The target is the head-tail adaptor protein from Pseudomonadota.

Target sequence: MTTRRGAGDLRHRYAFDKRVNVNDGYGNTKGGWEQQFNVRAGVIHLRGGEDVMAGRLSGRHTQVVFVRASSLTKQVSTDWRVRDVRSGEFVDGIWRGPTFNIRDITLTNDVAWLDFLVQSGGPD

Starting nanobody, numbered sequentially along the chain: QLQLVESGGGLVQAGGSLRLSCTASGSSDYMGWFRQGPGKEREFVAVISVSDGNTYYVDSVKGRFTISRDNAKNTLYLQMNSLKSEDTAVYYCAAAGPGRPEIDYWGKGTRVTVSS

A model of the two together, with the target as the first chain:
Amino acid sequence: MTTRRGAGDLRHRYAFDKRVNVNDGYGNTKGGWEQQFNVRAGVIHLRGGEDVMAGRLSGRHTQVVFVRASSLTKQVSTDWRVRDVRSGEFVDGIWRGPTFNIRDITLTNDVAWLDFLVQSGGPD
Amino acid sequence: QLQLVESGGGLVQAGGSLRLSCTASGSSDYMGWFRQGPGKEREFVAVISVSDGNTYYVDSVKGRFTISRDNAKNTLYLQMNSLKSEDTAVYYCAAAGPGRPEIDYWGKGTRVTVSS
Repeated sequence: MTTRRGAGDLRHRYAFDKRVNVNDGYGNTKGGWEQQFNVRAGVIHLRGGEDVMAGRLSGRHTQVVFVRASSLTKQVSTDWRVRDVRSGEFVDGIWRGPTFNIRDITLTNDVAWLDFLVQSGGPD
Repeated sequence: QLQLVESGGGLVQAGGSLRLSCTASGSSDYMGWFRQGPGKEREFVAVISVSDGNTYYVDSVKGRFTISRDNAKNTLYLQMNSLKSEDTAVYYCAAAGPGRPEIDYWGKGTRVTVSS
């Protein structure tokens, strides 16, 4: 029952955003995002090829993002999104950078870790 | 160095099955399968965590493909059932070396052709 993960593998910081609906003052509802927390995370990149050429990342990207299980991270659901906080910036309150939809959430057998299978370019 | 050798590709009719194998020459933390269809980018298919056995699949293959690993033989498998023409691709075995944060070892690939 040995895990190969440790604190040294958590070399990124990921923000976790909850999907929210906001009223626009005219009776309409539109989608938005609200950051709930950020935590240190480990990342395994599951890219399918030479998509870093010329700095262009136009294809779909899949990652396994893993974090320590906690009361904060256990509240995440598949309709949330994640982003590496250093991969972009806010411009006029809008995030400009890569975002990833959460496709699956798995608690590891030792209950110490949560794994998020995440993918860019998918629905919502 | 980690070397990956695939086998099991071939021609199969739609609805059929194939089992791919990949033998690894060393240790890894994650092993998986990717595929590249005609005119497409290489895409993620399935991955297994070596340490805890957790598996992850792209949505288009869930319920049809099963990734598994024989730890004693250091061999990765992909059981592909209910094959469709869109599954036609070169399938690559892939691995992240121990402690590595990315897939950095690739096999040569094995071709799977699904005919109607």

All structures and binding outcomes here come from computational prediction, not from measurement.

## Trial 1: positions 30 and 98

The substitutions are Y to D at position 30 and P to G at position 98. The starting nanobody has no reliable placement on the target, so its contacts are unknown. Predicted binding after these substitutions is worse than that of the start, which remains the running best. The variant's placement is also uncertain, so contacts cannot explain the result.

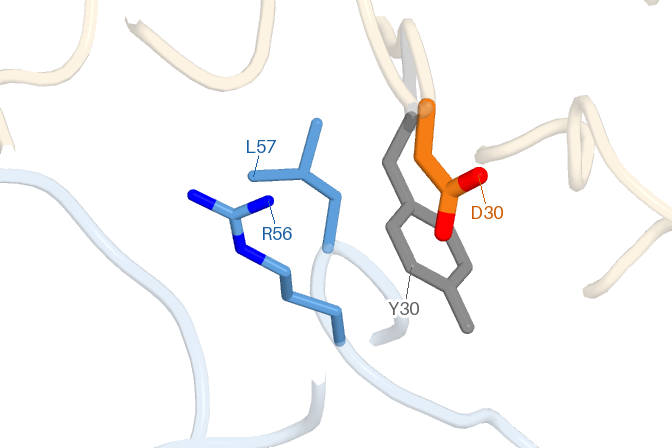
Y to D at position 30, with the old binder overlaid on the new pose, the old side chain gray, the new one orange, and target R56 and L57 blue. These views use one predicted model apiece and draw its polar contacts as dashes; the text follows the consensus of the predictions, so the two can differ.

## Trial 2: positions 49, 56 and 101

The start, with its contacts unknown, takes S to I at position 49, Y to F at position 56 and P to Y at position 101. With these substitutions, affinity is expected to rise sharply, and the variant becomes the running best.

A defined pose appears. Binder F56 rests against target V64, D104, T106, D115 and L117, while I49 grazes target R5, I44, V64 and D115. Binder Y101 lies against target D9 and I44, hydrogen bonds to D9 and pairs backbone to backbone with H45. Covering nonpolar side chains on the target's strands probably helps, though no substitution can be credited alone.

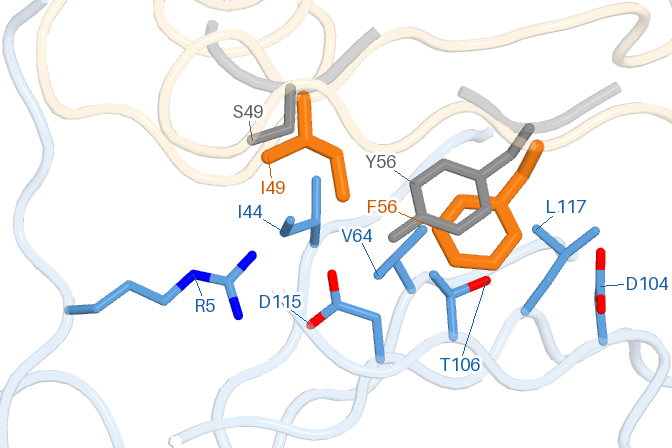
Y to F at position 56 and S to I at position 49, with target R5, I44, V64, D115 and L117.

## Trial 3: positions 54 and 102

This trial makes N to E at position 54 and E to T at position 102. Binder N54 contacts target T106 and hydrogen bonds to D115; binder E102 contacts target H45 and forms a salt bridge with R47. The variant is predicted to be a far worse binder than the running best. It has no dependable pose. Plausibly, E54 repels target D115 while threonine gives up the salt bridge.

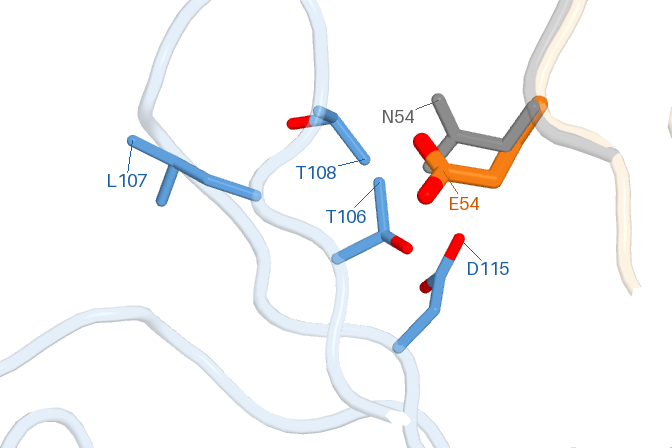
N to E at position 54, overlaid on the earlier pose, with target T106, T108 and D115.

## Trial 4: positions 102 and 103

E to G at position 102 replaces the partner of target H45 and R47, and I to T at position 103 replaces a contact with target L46. Carrying both, the binder is impaired in modelled binding relative to the running best.

G102 only brushes target H45, T103 makes no lasting contact, and binder W106 leaves target G48. Binder Y30 gains contacts with target H45 and L46, as does I49 with target V64, but these apparently cannot offset the lost salt bridge and nonpolar packing.

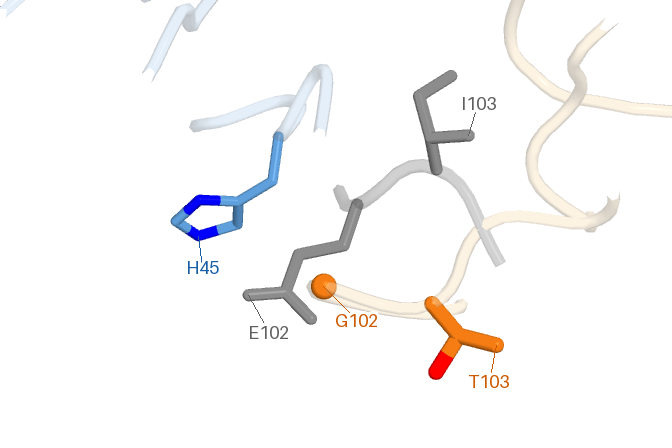
I to T at position 103 and E to G at position 102, with target H45 and the old binder overlaid on the new pose.

## Trial 5: positions 51, 101 and 102

The substitutions are S to Q at position 51, Y to V at position 101 and E to L at position 102. S51 skims target T3 and R5, Y101 engages target D9, I44 and H45, and E102 pairs with target R47. Computed binding is worse than that of the running best.

Q51 reaches target T3, R4 and the R5 backbone, and L102 keeps contact with target H45. However, V101 makes only faint contacts. Losing the tyrosine's hydrogen bonds and the salt bridge likely outweighs the gains.

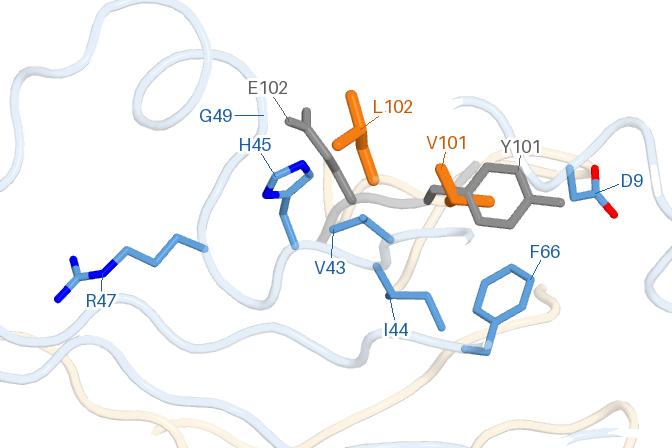
Y to V at position 101 and E to L at position 102, with target D9, I44, H45 and R47.

## Trial 6: positions 47 and 54

V to Y at position 47 alters a contact with target L46, and N to Y at position 54 alters contacts with target T106 and D115. Affinity is expected to fall far below that of the running best. No clear pose emerges, perhaps because the rings crowd sites that suit smaller side chains.

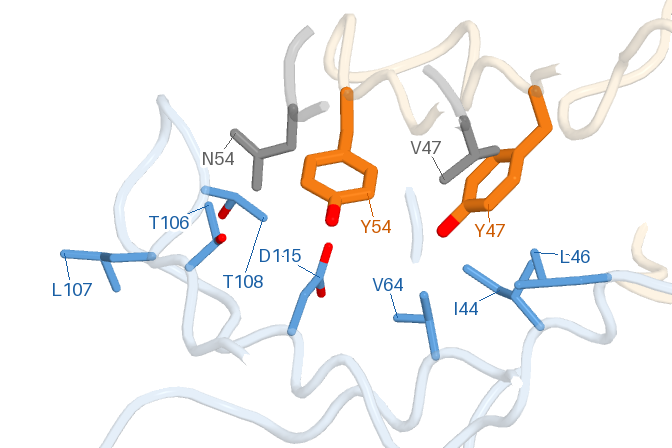
N to Y at position 54 and V to Y at position 47, with target L46, T106 and D115.

## Trial 7: positions 56 and 99

Here F to Y at position 56 accompanies G to F at position 99. F56 covers the target patch around V64 and L117, while G99 just reaches target R4. The variant is modelled as a much poorer binder than the running best. Its placement is uncertain. Burying a hydroxyl may be costly, and the binder loop may need a small, flexible residue at 99.

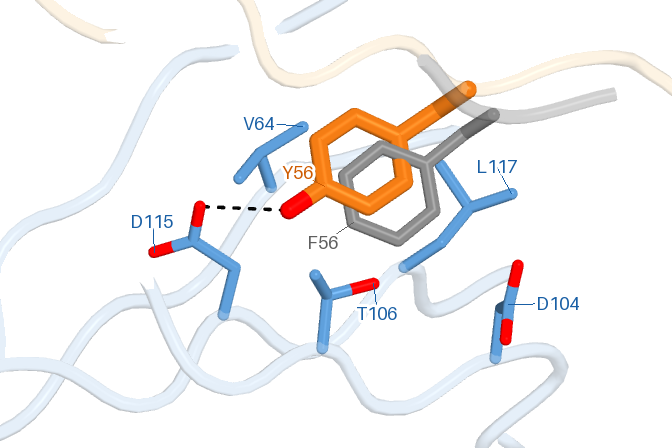
F to Y at position 56, with target V64, D104, T106, D115 and L117.

## Trial 8: positions 29, 56 and 101

The substitutions are D to P at position 29, F to R at position 56 and Y to S at position 101. D29 grazes target T2, while the two rings cover the patches around target V64 and I44. Carrying all three, the binder is severely impaired in predicted binding against the running best. It cannot be placed reliably, probably because both aromatic contacts are removed at once.

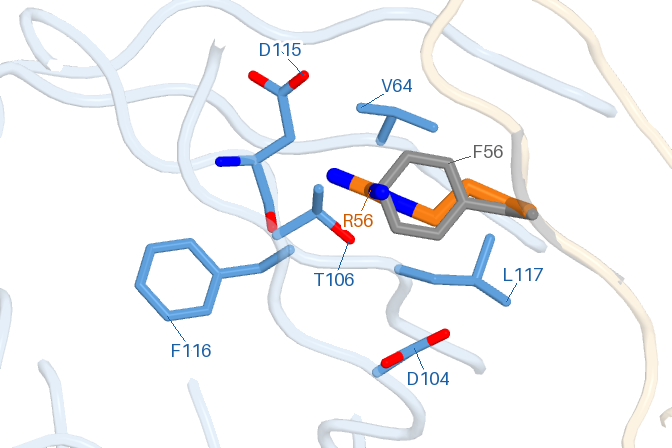
F to R at position 56, overlaid on the earlier pose, with target V64, D104, D115 and L117.

## Trial 9: positions 52 and 56

This trial makes D to Y at position 52 and F to V at position 56. D52 forms a salt bridge with target R5 but sits near the like charge of target D115; F56 spans the target's V64 patch. Predicted binding is on par with that of the running best, which is kept.

V56 retains only target L117. Y52 spreads across target R4, R5, T108, D110 and W113, adding hydrogen bonds to W113 and the R5 backbone. Binder S27 and S51 also gain bonds to the target's N-terminal backbone. These gains may balance the loss at 56.

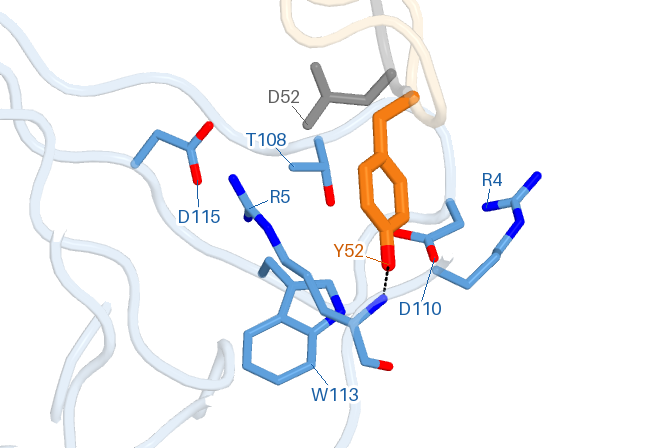
D to Y at position 52, with target R4, R5, T108, D110 and W113.

## Trial 10: positions 29 and 101

The substitutions are D to L at position 29, which lightly contacts target T2, and Y to W at position 101, which engages target D9, I44 and H45. Affinity is expected to increase, and this variant becomes the running best.

W101 keeps the tyrosine's hydrogen bonds and extends to target R5 and F66, while L29 meets target T3. Binder Y30 and S51 gain bonds to the target backbone, and Y30 replaces binder I103 against target L46. The larger ring plausibly fills its site better, although its effect is not isolated.

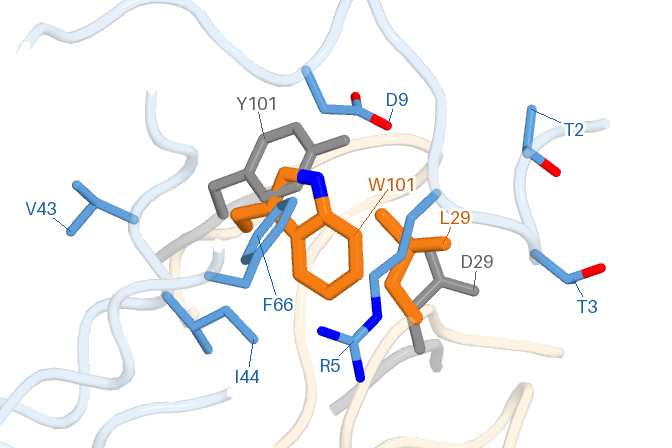
Y to W at position 101 and D to L at position 29, with target T3, R5, D9, I44 and F66.

## Trial 11: positions 30, 51 and 99

This trial combines Y to K at position 30, S to V at position 51 and G to L at position 99. Y30 contacts target I44, L46 and the H45 backbone, S51 bonds to the backbone of target T3, and G99 has no consistent partner. The variant is predicted to bind far worse than the running best. No trustworthy pose remains; lost hydrogen bonds and added bulk at 99 could both contribute.

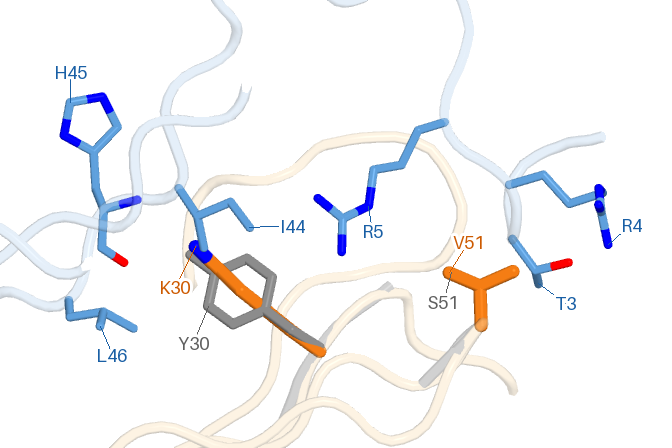
Y to K at position 30 and S to V at position 51, overlaid on the earlier pose, with target T3, I44, H45 and L46.

## Trial 12: positions 56 and 102

F to Y at position 56 changes the ring on the target's V64 patch, and E to G at position 102 removes a side chain lying against target H45. With both, the binder is greatly impaired in computed binding relative to the running best.

Y56 keeps most contacts and hydrogen bonds to target D115, but G102 hardly reaches target H45, and binder Y30 and R42 lose bonds to the target backbone. The new bond may not repay burying the hydroxyl, and glycine may loosen the loop.

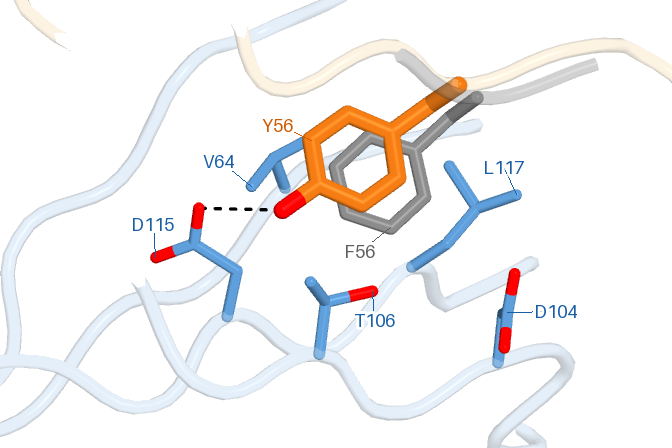
F to Y at position 56, with target V64, T106, D115 and L117.

## Trial 13: positions 49 and 101

The substitutions are I to D at position 49 and W to T at position 101. Both old residues contact target R5 and I44, and W101 also reaches target D9 and F66. Modelled binding is far worse than that of the running best.

T101 keeps only the backbone bond with target H45. D49 gains a salt bridge to target R5 but sits near the acidic target D115. Lost nonpolar coverage and charge repulsion are likely causes.

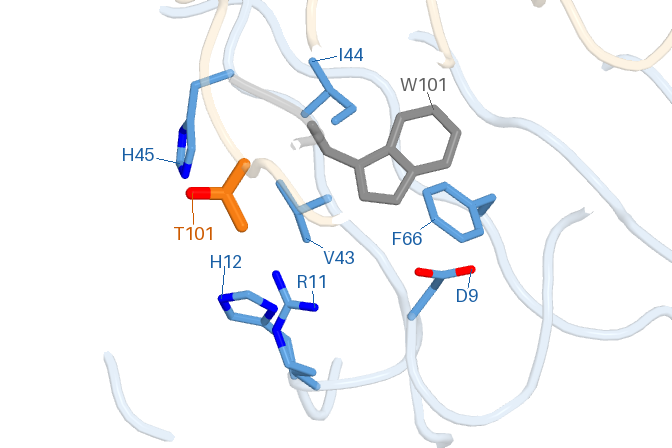
W to T at position 101, with target D9, I44, H45 and F66.

## Trial 14: positions 29, 49 and 102

This trial makes L to D at position 29, I to S at position 49 and E to G at position 102. L29 touches target T3, I49 target R5 and I44, and E102 target H45. Affinity is expected to drop steeply from that of the running best.

The pose shifts. S49 hydrogen bonds to target R5, while D29 and G102 make only glancing contacts. Binder R100 gains target D9 and I44, but binder Y30 and F34 lose contacts along target H45 to R47. The smaller side chains may no longer hold the earlier orientation.

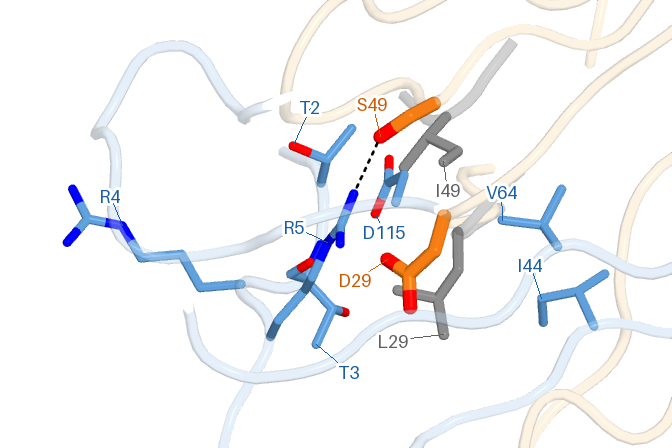
I to S at position 49 and L to D at position 29, with target T3, R5 and I44.

## Trial 15: positions 30 and 56

Y to F at position 30 changes a residue bonded to the backbone of target H45, and F to E at position 56 changes the contact with target V64 and L117. The variant is computed to be a much weaker binder than the running best. Its pose is unresolved. Glutamate would face target D104 and D115, probably adding repulsion, and F30 lacks a hydroxyl to donate a hydrogen bond.

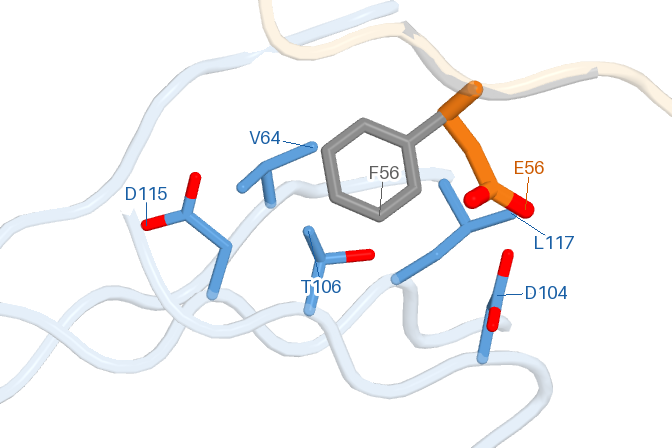
F to E at position 56, overlaid on the earlier pose, with target V64, D104, D115 and L117.

## Trial 16: positions 30 and 56

The substitutions are Y to Q at position 30, beside target I44 to L46, and F to R at position 56, on the target's V64 patch. Carrying them, the binder is heavily impaired in predicted binding relative to the running best. Again no reliable pose results. Although arginine could complement the target's aspartates, this surface seems to prefer nonpolar cover.

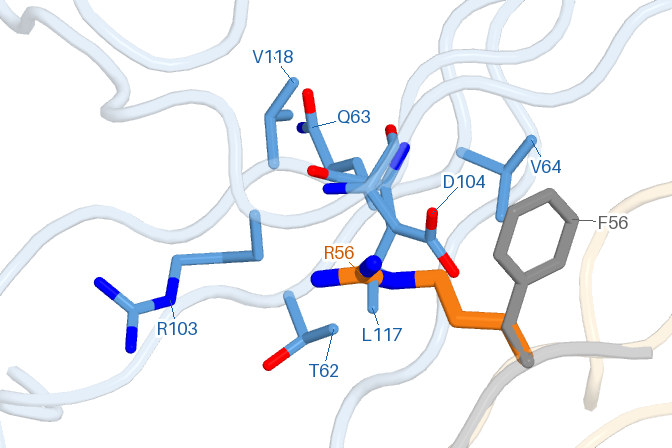
F to R at position 56, overlaid on the earlier pose, with target V64, R103, D104 and L117.

## Trial 17: positions 29 and 96

Here L to D at position 29 accompanies A to I at position 96. L29 rests against target T3, and A96 has no persistent target contact. Predicted binding is better than that of the running best, so both substitutions carry forward.

D29 forms a salt bridge with target R4, and I96 lightly meets target R4, I44, H45 and L46. Binder I103 regains target L46, while Y30 loses target H45 and L46, and I49 loses target I44. D29 lacks this bridge in earlier designs with A96, so isoleucine may help arrange it.

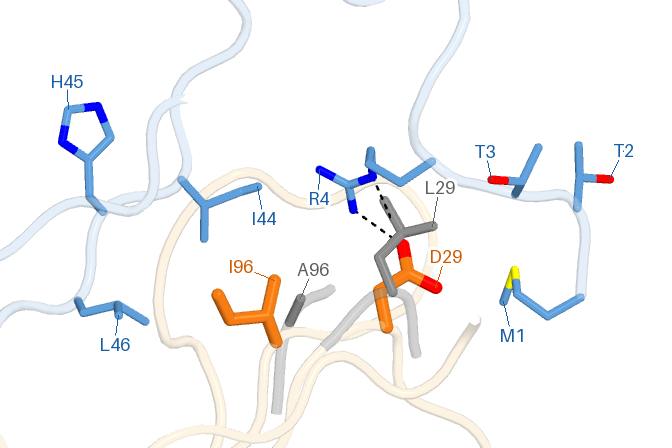
L to D at position 29 and A to I at position 96, with target T3, R4, I44, H45 and L46.

## Trial 18: positions 49 and 51

The substitutions are I to D at position 49 and S to G at position 51. I49 now only skims target R5 and D115, and S51 skims target T3 and R5. Affinity is expected to decrease, and the running best stands.

D49 sits near target D115, G51 grazes target T2, and binder D52 loses its salt bridge with target R5. Extra negative charge here probably disturbs that pairing, though glycine may contribute.

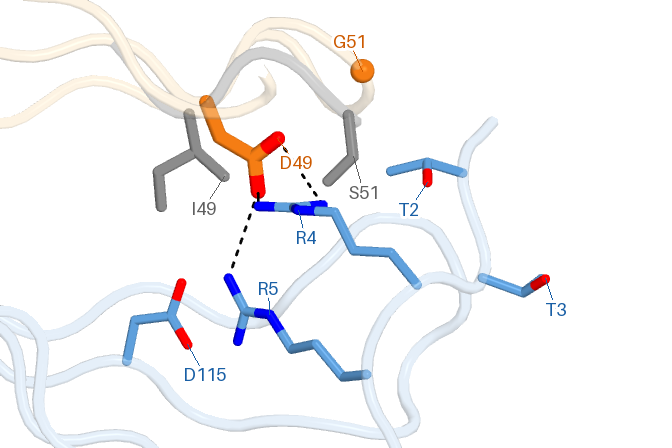
I to D at position 49 and S to G at position 51, with target T2, T3, R5 and D115.

## Final design

The best design overall comes from trial 17 and is predicted to bind far better than the start, with a confidently modelled interface. It differs from the start by I49, F56, I96 and W101.

Final sequence: QLQLVESGGGLVQAGGSLRLSCTASGSSDYMGWFRQGPGKEREFVAVIIVSDGNTFYVDSVKGRFTISRDNAKNTLYLQMNSLKSEDTAVYYCAAIGPGRWEIDYWGKGTRVTVSS

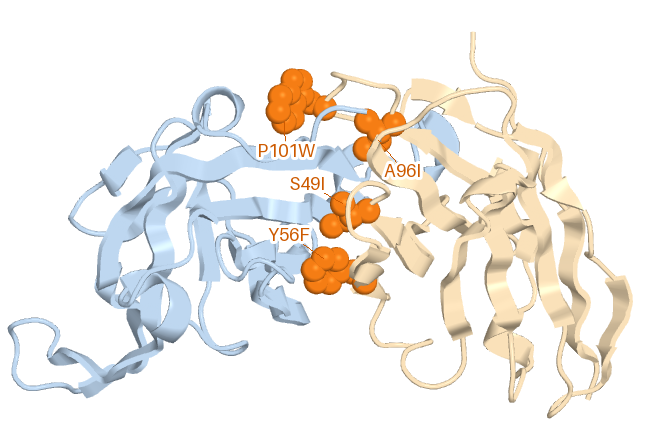
The final complex, with the target pale blue, the binder pale orange and side chains that differ from the start as orange spheres.

## What the target wants

Every trial changes several residues, so preferences at single positions are inferences. The predictions favor two aromatic anchors on the binder: phenylalanine at 56, over target V64, T106 and L117, and a large ring at 101, preferably tryptophan, against target D9, I44 and F66, with its backbone paired to target H45. Binder F34, F44, V47 and I103 give target L46 nonpolar surroundings, and binder Y30 adds cover for target I44.

Around this core, the predictions favor acidic binder residues at 29, 52 and 102, facing target R4, R5 and R47 respectively, although tyrosine at 52 may be an alternative. They also favor isoleucine at binder positions 49 and 96, and keeping N54 and G99.

They disfavor charged side chains or tyrosine at binder position 56, small residues at 101, aspartate or serine at 49, and replacing Y30 or E102. In these models, an extra hydrogen bond or salt bridge seldom makes up for lost packing at the anchors.